Substitutions in a minibinder against an SgcJ/EcaC family oxidoreductase

Target, an SgcJ/EcaC family oxidoreductase: MSDASTQIEKLYRELLDFWNRQDVKGMASLFAMDGSIVGFDGSLMNGKIQMESEIGQIFAHHRTASYVGIIREIRLLRKDVALLRAVAGMVQKGENGKNRCI

Starting binder: QNIREFYVFFFHPEPKRIGVIGPLPPSVSEEEADRVAERLVRIVEEAEEEESEKSLLKKLLSALLAAYRQ

Predicted structure:
Amino acid sequence: MSDASTQIEKLYRELLDFWNRQDVKGMASLFAMDGSIVGFDGSLMNGKIQMESEIGQIFAHHRTASYVGIIREIRLLRKDVALLRAVAGMVQKGENGKNRCI
Amino acid sequence: QNIREFYVFFFHPEPKRIGVIGPLPPSVSEEEADRVAERLVRIVEEAEEEESEKSLLKKLLSALLAAYRQ
Repeated sequence: MSDASTQIEKLYRELLDFWNRQDVKGMASLFAMDGSIVGFDGSLMNGKIQMESEIGQIFAHHRTASYVGIIREIRLLRKDVALLRAVAGMVQKGENGKNRCI
Repeated sequence: QNIREFYVFFFHPEPKRIGVIGPLPPSVSEEEADRVAERLVRIVEEAEEEESEKSLLKKLLSALLAAYRQ
């Protein structure tokens, strides 16, 4: 893997780790100021400030499952832009130490 | 449990930052996901060097949201 691809994979793993640890500030720190999160229904958290506020409310009011992700592709499009594609699932901790997809 | 595809763009590789993240609609096939990815790639490749990060992110966001309307 190229050095840039390795760094992008690290960012993706950090994102999952911060979500799984419910670290709101850690998650927000990974986004550009004008970054966005699109929800499954097409809803939008637009901007780092709104993300931090809304993700903080999710963690404060809900139990969240852990995410597991499998990277499908990393494409370096320009020296300052890349596309990462992944598949992810939610995982509940299993009783025998095995993880299960929700 | 369904495994959903996420699209993540990294902007300004130094320092690297995530620009846009989100799933594709659950009904989207692998072939449709490939076409969405190709559309996102063309937006970046066709952007002028001096285009602002904010403007580029809006275009990428619009393209991703369009997948939910189709």

All structures and outcomes here were computed, and none was measured.

Variant 1. The starting binder was the first template, the design edited and used for comparison. I21M replaced a second-strand isoleucine that lay against target Phe31 and Ile37. I'd call it a predicted winner for binding, and it became the template. Met21 kept those contacts and the backbone hydrogen bonds to target Ser36 and Val38, and also reached target Leu15. The longer, flexible side chain probably filled this hydrophobic patch better.

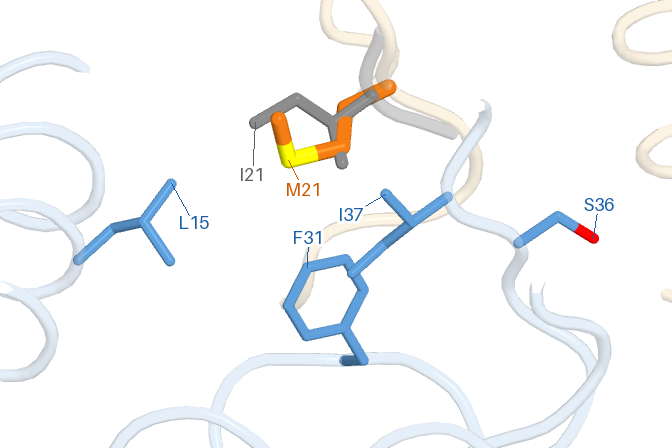
I21M near target Leu15, Phe31, Ser36 and Ile37, with the old side chain gray, the new one orange and target residues blue. Dashes in these pictures mark polar contacts in a single prediction; the text goes by what most predictions agree on, which may be fewer bonds.

Variant 2. F10I and H12L changed first-strand residues that had met target Val81 and grazed Asp80, respectively, while K16F changed a loop lysine beside target Gln7. The binder's predicted hold was stronger, and all three were carried forward. Ile10 rested on target Leu83, Leu12 made only glancing contacts, and Phe16 spread across target Ala4, Gln7 and Ile8. A ring plausibly suited that partly nonpolar helix face, though no substitution was tested alone.

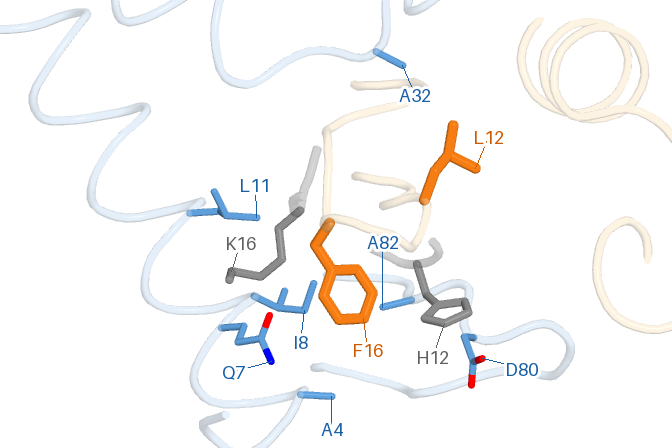
K16F and H12L near target Ala4, Gln7, Ile8, Ala32 and Asp80.

Variant 3. Y7W replaced a first-strand tyrosine that hydrogen-bonded to target Tyr67 and paired its backbone with Ala86; F16M removed the ring from the target helix. Together they greatly decreased predicted affinity, and the template stayed. The binder shifted, placing Trp7 by target Phe40, Leu83 and Arg85, and Met16 by Leu30 and Phe31. Either old residue may have helped hold the alignment.

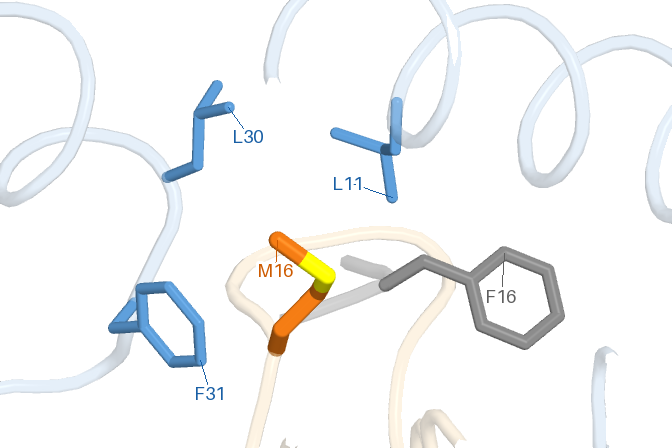
F16M near target Leu11, Leu30 and Phe31, with the old binder overlaid on the new pose.

Variant 4. P23A changed a second-strand proline lying on target Gly39 and Phe40. It came with the helix substitutions A33G, at a residue skimming target Arg85, and L61V, at one touching target Ser36 and Leu44. Following these changes, predicted binding was sharply reduced. Ala23 formed a backbone hydrogen bond to target Val38, but Val61 only brushed that residue. Lost leucine packing or a glycine-loosened helix could have been responsible.

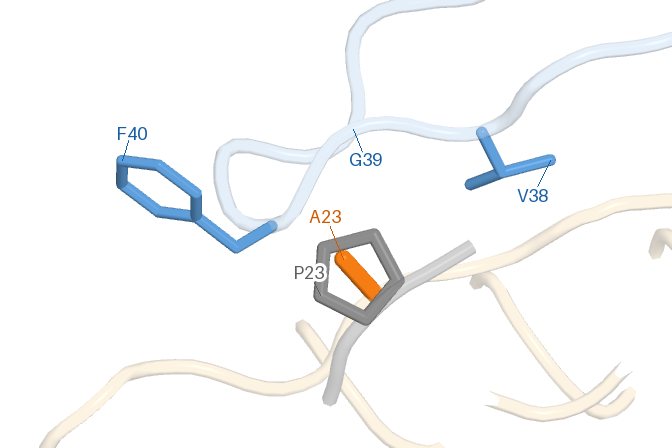
P23A near target Val38, Gly39 and Phe40.

Variant 5. L12F, F16P and P23M altered, in turn, a leucine scarcely touching the target, the ring on its helix and the proline over its Gly39 and Phe40. What they did to predicted binding was leave it about as it was, so the template stood. Phe12 reached target Ile8 and Asp80, Pro16 kept only Gln7, and Met23 added a backbone bond to Val38. Gains may have offset losses.

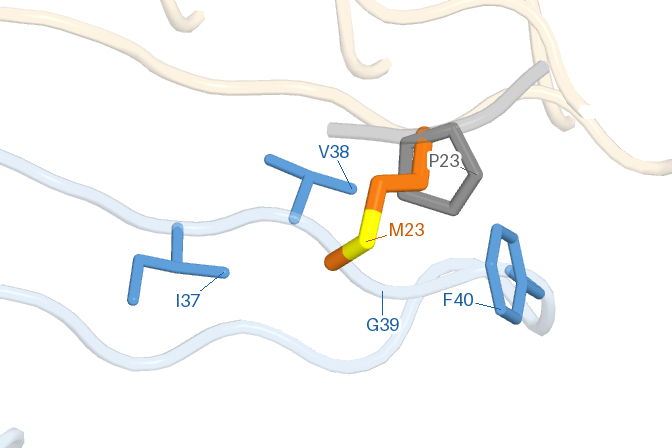
P23M near target Ile37, Val38, Gly39 and Phe40.

Variant 6. E5R reversed the charge of a first-strand residue that touched target Phe40 and paired with Ala88; R17F replaced a second-strand arginine against target Phe31 and Ala32. The model estimated that the pair greatly diminished binding. Arg5 kept only its backbone bond, and Phe17 touched only target Ala32. The lost packing may have contributed, but the substitutions could not be separated here.

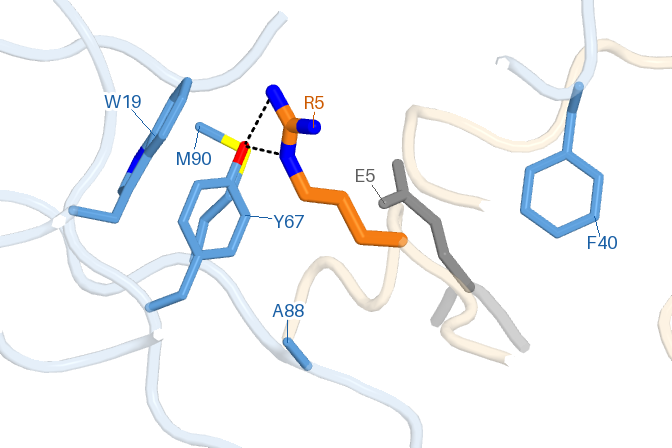
E5R near target Trp19, Phe40, Tyr67, Ala88 and Met90.

Variant 7. R4Q changed a first-strand residue grazing target Val87 and Ala88, L40M a helix residue without steady target contact, and E53K one just reaching target Ala32. I'd call the set a predicted loser for binding. Gln4 paired with target Ala88 and Lys53 formed a salt bridge to Asp80, while binder Glu30 lost its bridge to target Arg72. The new contacts perhaps came at the cost of a better overall fit.

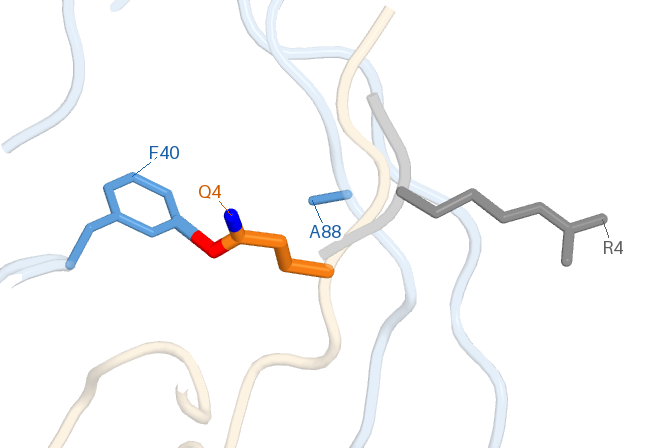
R4Q near target Phe40 and Ala88, with the old binder overlaid on the new pose.

Variant 8. I10L, F11S and I18L changed strand residues that touched, respectively, target Leu83; Ile8, Leu11 and Leu84; and Leu15 and Phe31. The modelled hold on the target was far weaker. The binder moved, leaving all three with only faint contacts and without the backbone bonds from positions 11 and 18. A small polar serine probably could not replace a ring among hydrophobic residues, and leucine favors strands less than isoleucine does.

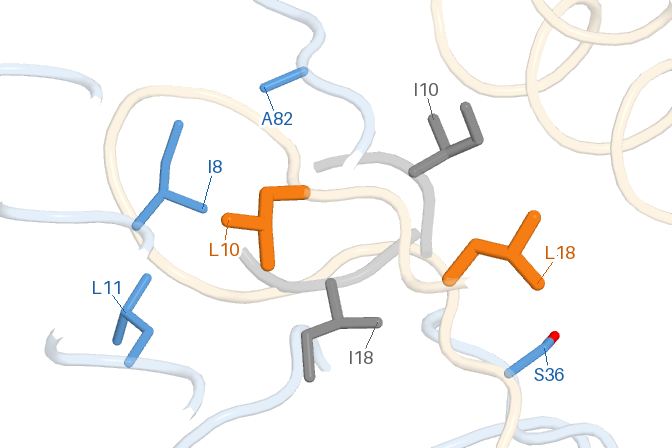
I18L and I10L near target Ile8, Leu11, Ser36 and Ala82, with the old binder overlaid on the new pose.

Variant 9. V44Q replaced a first-helix valine nestled against target Leu77 and Val81. The change greatly decreased predicted affinity. Gln44 touched the same residues, although binder Ala37 lost contact with target Arg85. A polar amide was probably costly to bury between nonpolar side chains: keeping a contact did not mean keeping its value.

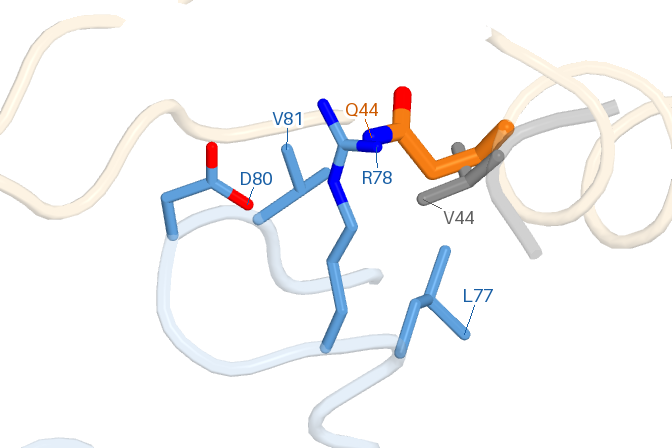
V44Q near target Leu77, Arg78, Asp80 and Val81.

Variant 10. Y7F removed only the hydroxyl from the tyrosine that hydrogen-bonded to target Tyr67 and lay against Ala88. Following Y7F, predicted binding was much reduced. Phe7 moved to target Leu83 and Arg85, much as Trp7 had, and binder Ile18 lost its contact with target Leu15. This single substitution suggested that the hydroxyl helped keep the strand in register.

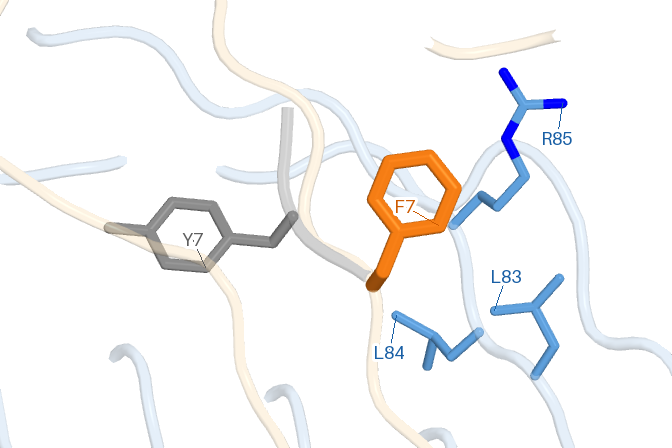
Y7F near target Leu83, Leu84 and Arg85, with the old binder overlaid on the new pose.

Variant 11. E5R and P23A were combined, changing the glutamate and proline that both touched target Phe40. What they did to predicted binding was strengthen it, and this variant became the template. Arg5 retained the glutamate's contacts, while Ala23 made backbone hydrogen bonds with target Val38 and Phe40. Binder Ile3 also paired with target Met90. Alanine has the backbone NH that proline lacks, which probably extended the strand pairing. Both substitutions had appeared in losing variants, so their partners evidently mattered.

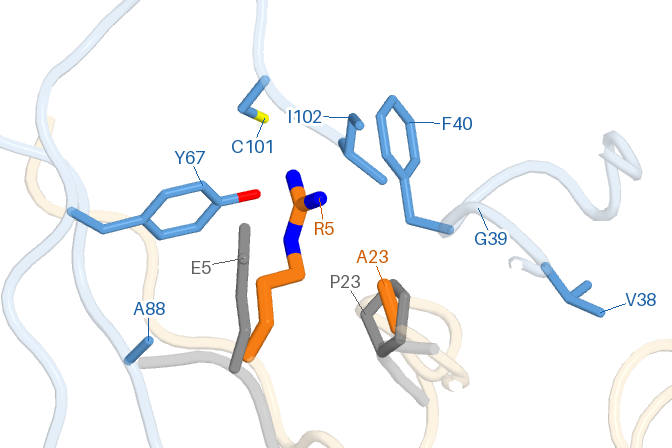
E5R and P23A near target Val38, Gly39, Phe40, Tyr67 and Ala88.

Variant 12. D34N removed a first-helix charge paired with target Arg85, while L61I and L65V changed second-helix leucines touching target Ser36 and Leu44, and Val38, respectively. The model estimated that binding fell steeply. It could not place this variant reliably, so no new contacts could be read. The lost charge and the β-branched residues, which suit helices poorly, were both plausible causes.

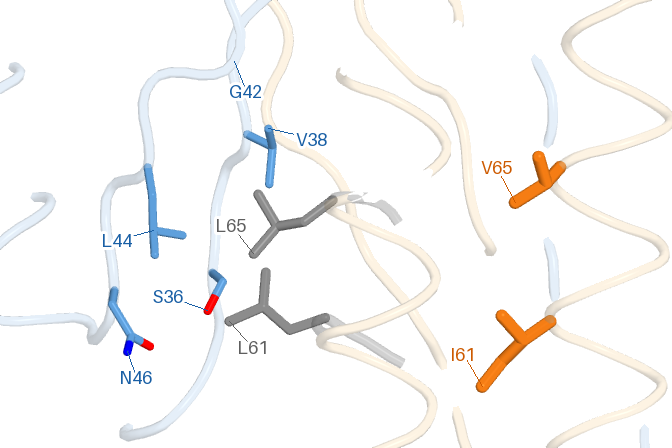
L61I and L65V near target Ser36, Val38 and Leu44, with the variant overlaid on the earlier design's pose.

Variant 13. Y7W again replaced the tyrosine bonded to target Tyr67, and now also to the Ile102 backbone. L65A and Y68K changed second-helix residues covering target Val38, with Tyr68 also touching Phe40 and Gly42. I'd call the combination a predicted loser for binding. Trp7 stayed in register but lacked the tyrosine's side-chain hydrogen bonds, Ala65 hardly reached target Val38, and Lys68 kept only Gly42. Each loss could have contributed.

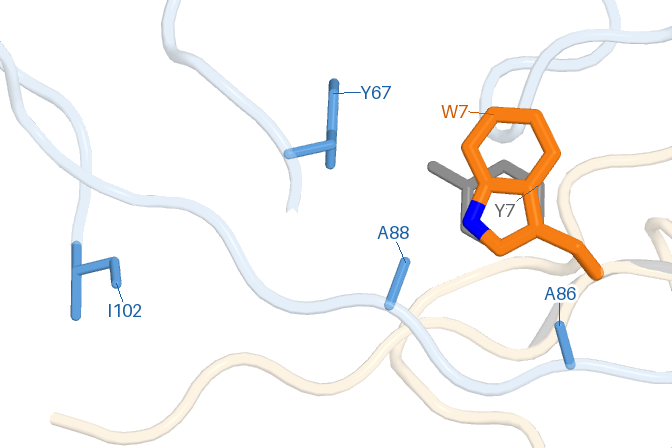
Y7W near target Tyr67, Ala86, Ala88 and Ile102.

Variant 14. F16Y added a hydroxyl to the ring on target Ala4, Gln7 and Ile8, and E53M replaced the glutamate skimming target Ala32. The predicted hold was essentially unchanged, and neither was kept. Tyr16 hydrogen-bonded to the target Asp80 backbone and Met53 met Val81, but binder Ala23 lost its bond to target Phe40. These changes may have cancelled out.

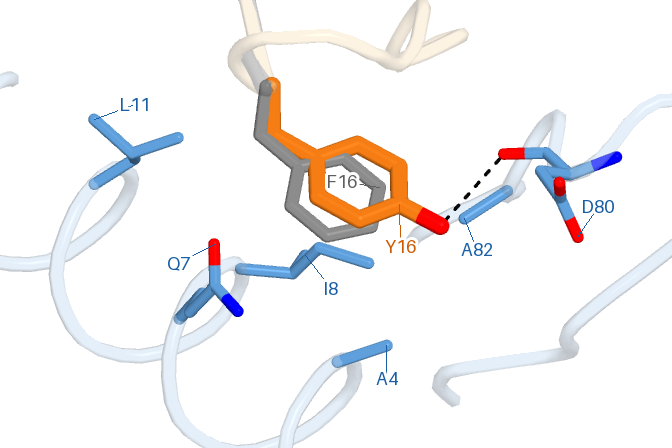
F16Y near target Ala4, Gln7, Ile8 and Asp80.

Variant 15. Y68R replaced the tyrosine that lay across target Val38, Phe40 and Gly42 and bonded to the Val38 backbone. The change did not appreciably alter predicted affinity, and the template stayed. Arg68 still touched target Gly42 and hydrogen-bonded to the backbone of Gly39 and Phe40. Polar contacts with this exposed backbone apparently compensated for the ring.

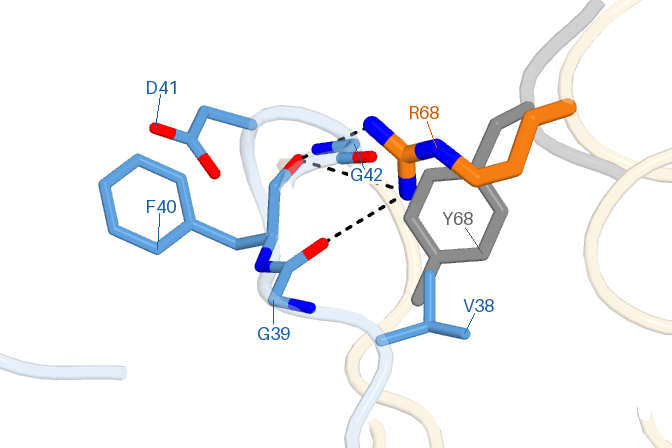
Y68R near target Val38, Gly39, Phe40 and Gly42.

Variant 16. L57S replaced a second-helix leucine resting against target Asp34. Following L57S, predicted binding was sharply reduced. Ser57 had no lasting target contact, and the distant first strand slipped, with binder Arg4 replacing Arg5 opposite target Ala88. The local loss hardly explained so large an effect; the leucine may also have supported the binder's fold.

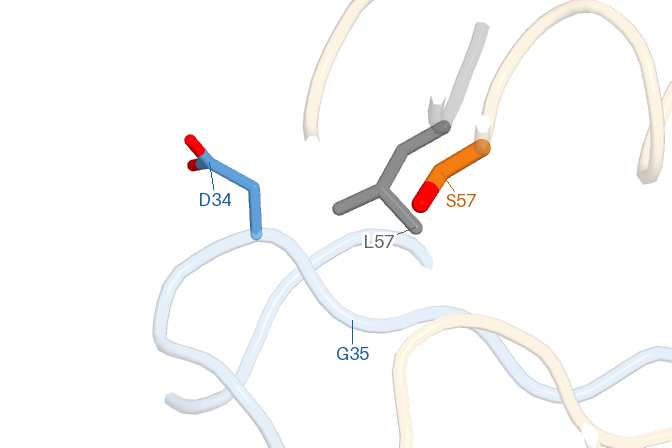
L57S near target Asp34 and Gly35.

Variant 17. F9L shrank a first-strand residue touching target Tyr12, Leu15 and Leu84. What it did to predicted binding was leave it roughly as it was, and Phe9 stayed. Leu9 retained only target Leu84, through both side chain and backbone. A smaller hydrophobic residue seemed sufficient here.

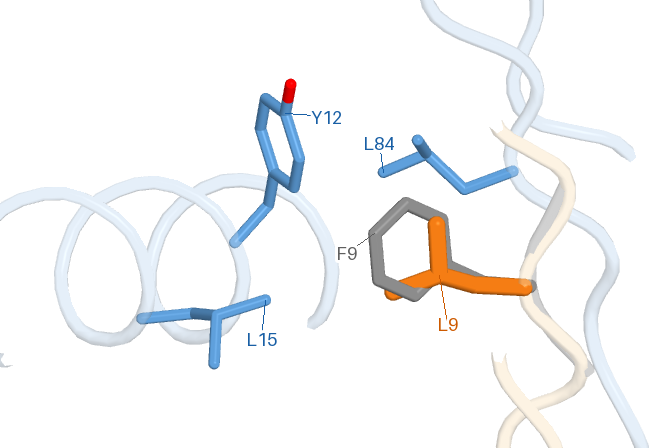
F9L near target Tyr12, Leu15 and Leu84.

Variant 18. R4Q changed the arginine on target Val87, E48K a loop glutamate with a backbone-mediated bond to target Lys79, and E53D the glutamate near target Ala32. The model estimated little change in binding, and none was adopted. Gln4 still touched target Val87, Lys48 grazed Arg78 and Lys79, and Asp53 made no steady contact. These peripheral side chains probably contributed little.

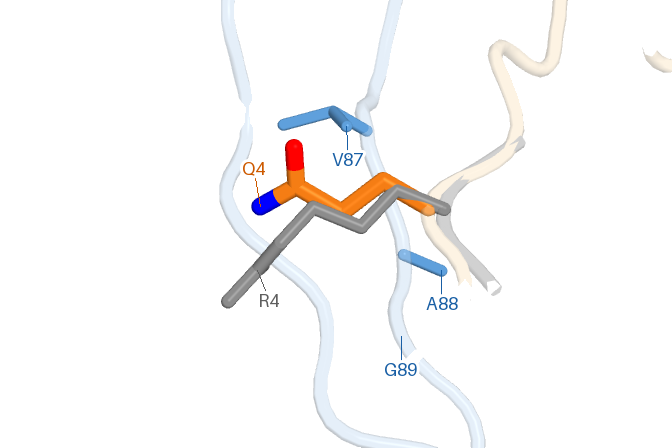
R4Q near target Val87, Ala88 and Gly89.

Variant 19. E51D shortened a loop glutamate that only brushed target Lys79. I'd call it neutral for predicted binding, and the template stood. Asp51 made no consistent target contact, so the original touch was probably dispensable.

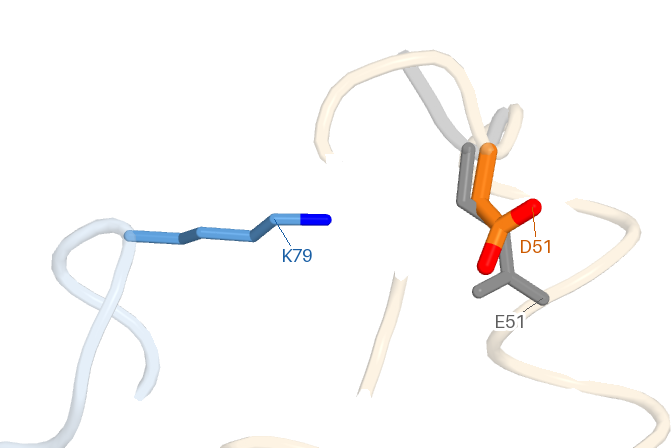
E51D near target Lys79.

The best design was variant 11, carrying E5R, F10I, H12L, K16F, I21M and P23A. It was predicted to bind far better than the starting binder, with a confidently modelled interface.

Final binder: QNIRRFYVFIFLPEPFRIGVMGALPPSVSEEEADRVAERLVRIVEEAEEEESEKSLLKKLLSALLAAYRQ

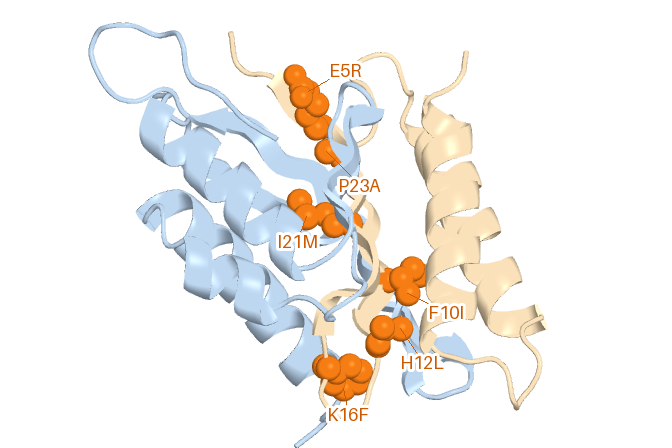
The final complex, with the target pale blue, the binder pale orange and side chains differing from the start as orange spheres.

The predictions favored a binder whose strands paired with the target's backbone from Ala82 to Met90 and from Ser36 to Phe40. The clearest side-chain preferences were tyrosine at binder position 7, bonded to target Tyr67; methionine at 21, reaching target Leu15; nonpolar valine at 44, against target Leu77 and Val81; and leucine at 57, beside target Asp34.

Grouped substitutions suggested, less firmly, keeping hydrophobic Phe11 and Ile18 against the target's helices, leucines at 61 and 65, a free backbone NH at 23, and an acidic residue at 34 facing target Arg85. Position 9 tolerated leucine, 68 tolerated arginine, and loop positions 48 and 51 appeared permissive. The predictions argued against removing the Tyr7 hydroxyl, putting polar side chains at hydrophobic anchors, and probably placing glycine or additional β-branched residues in the helices.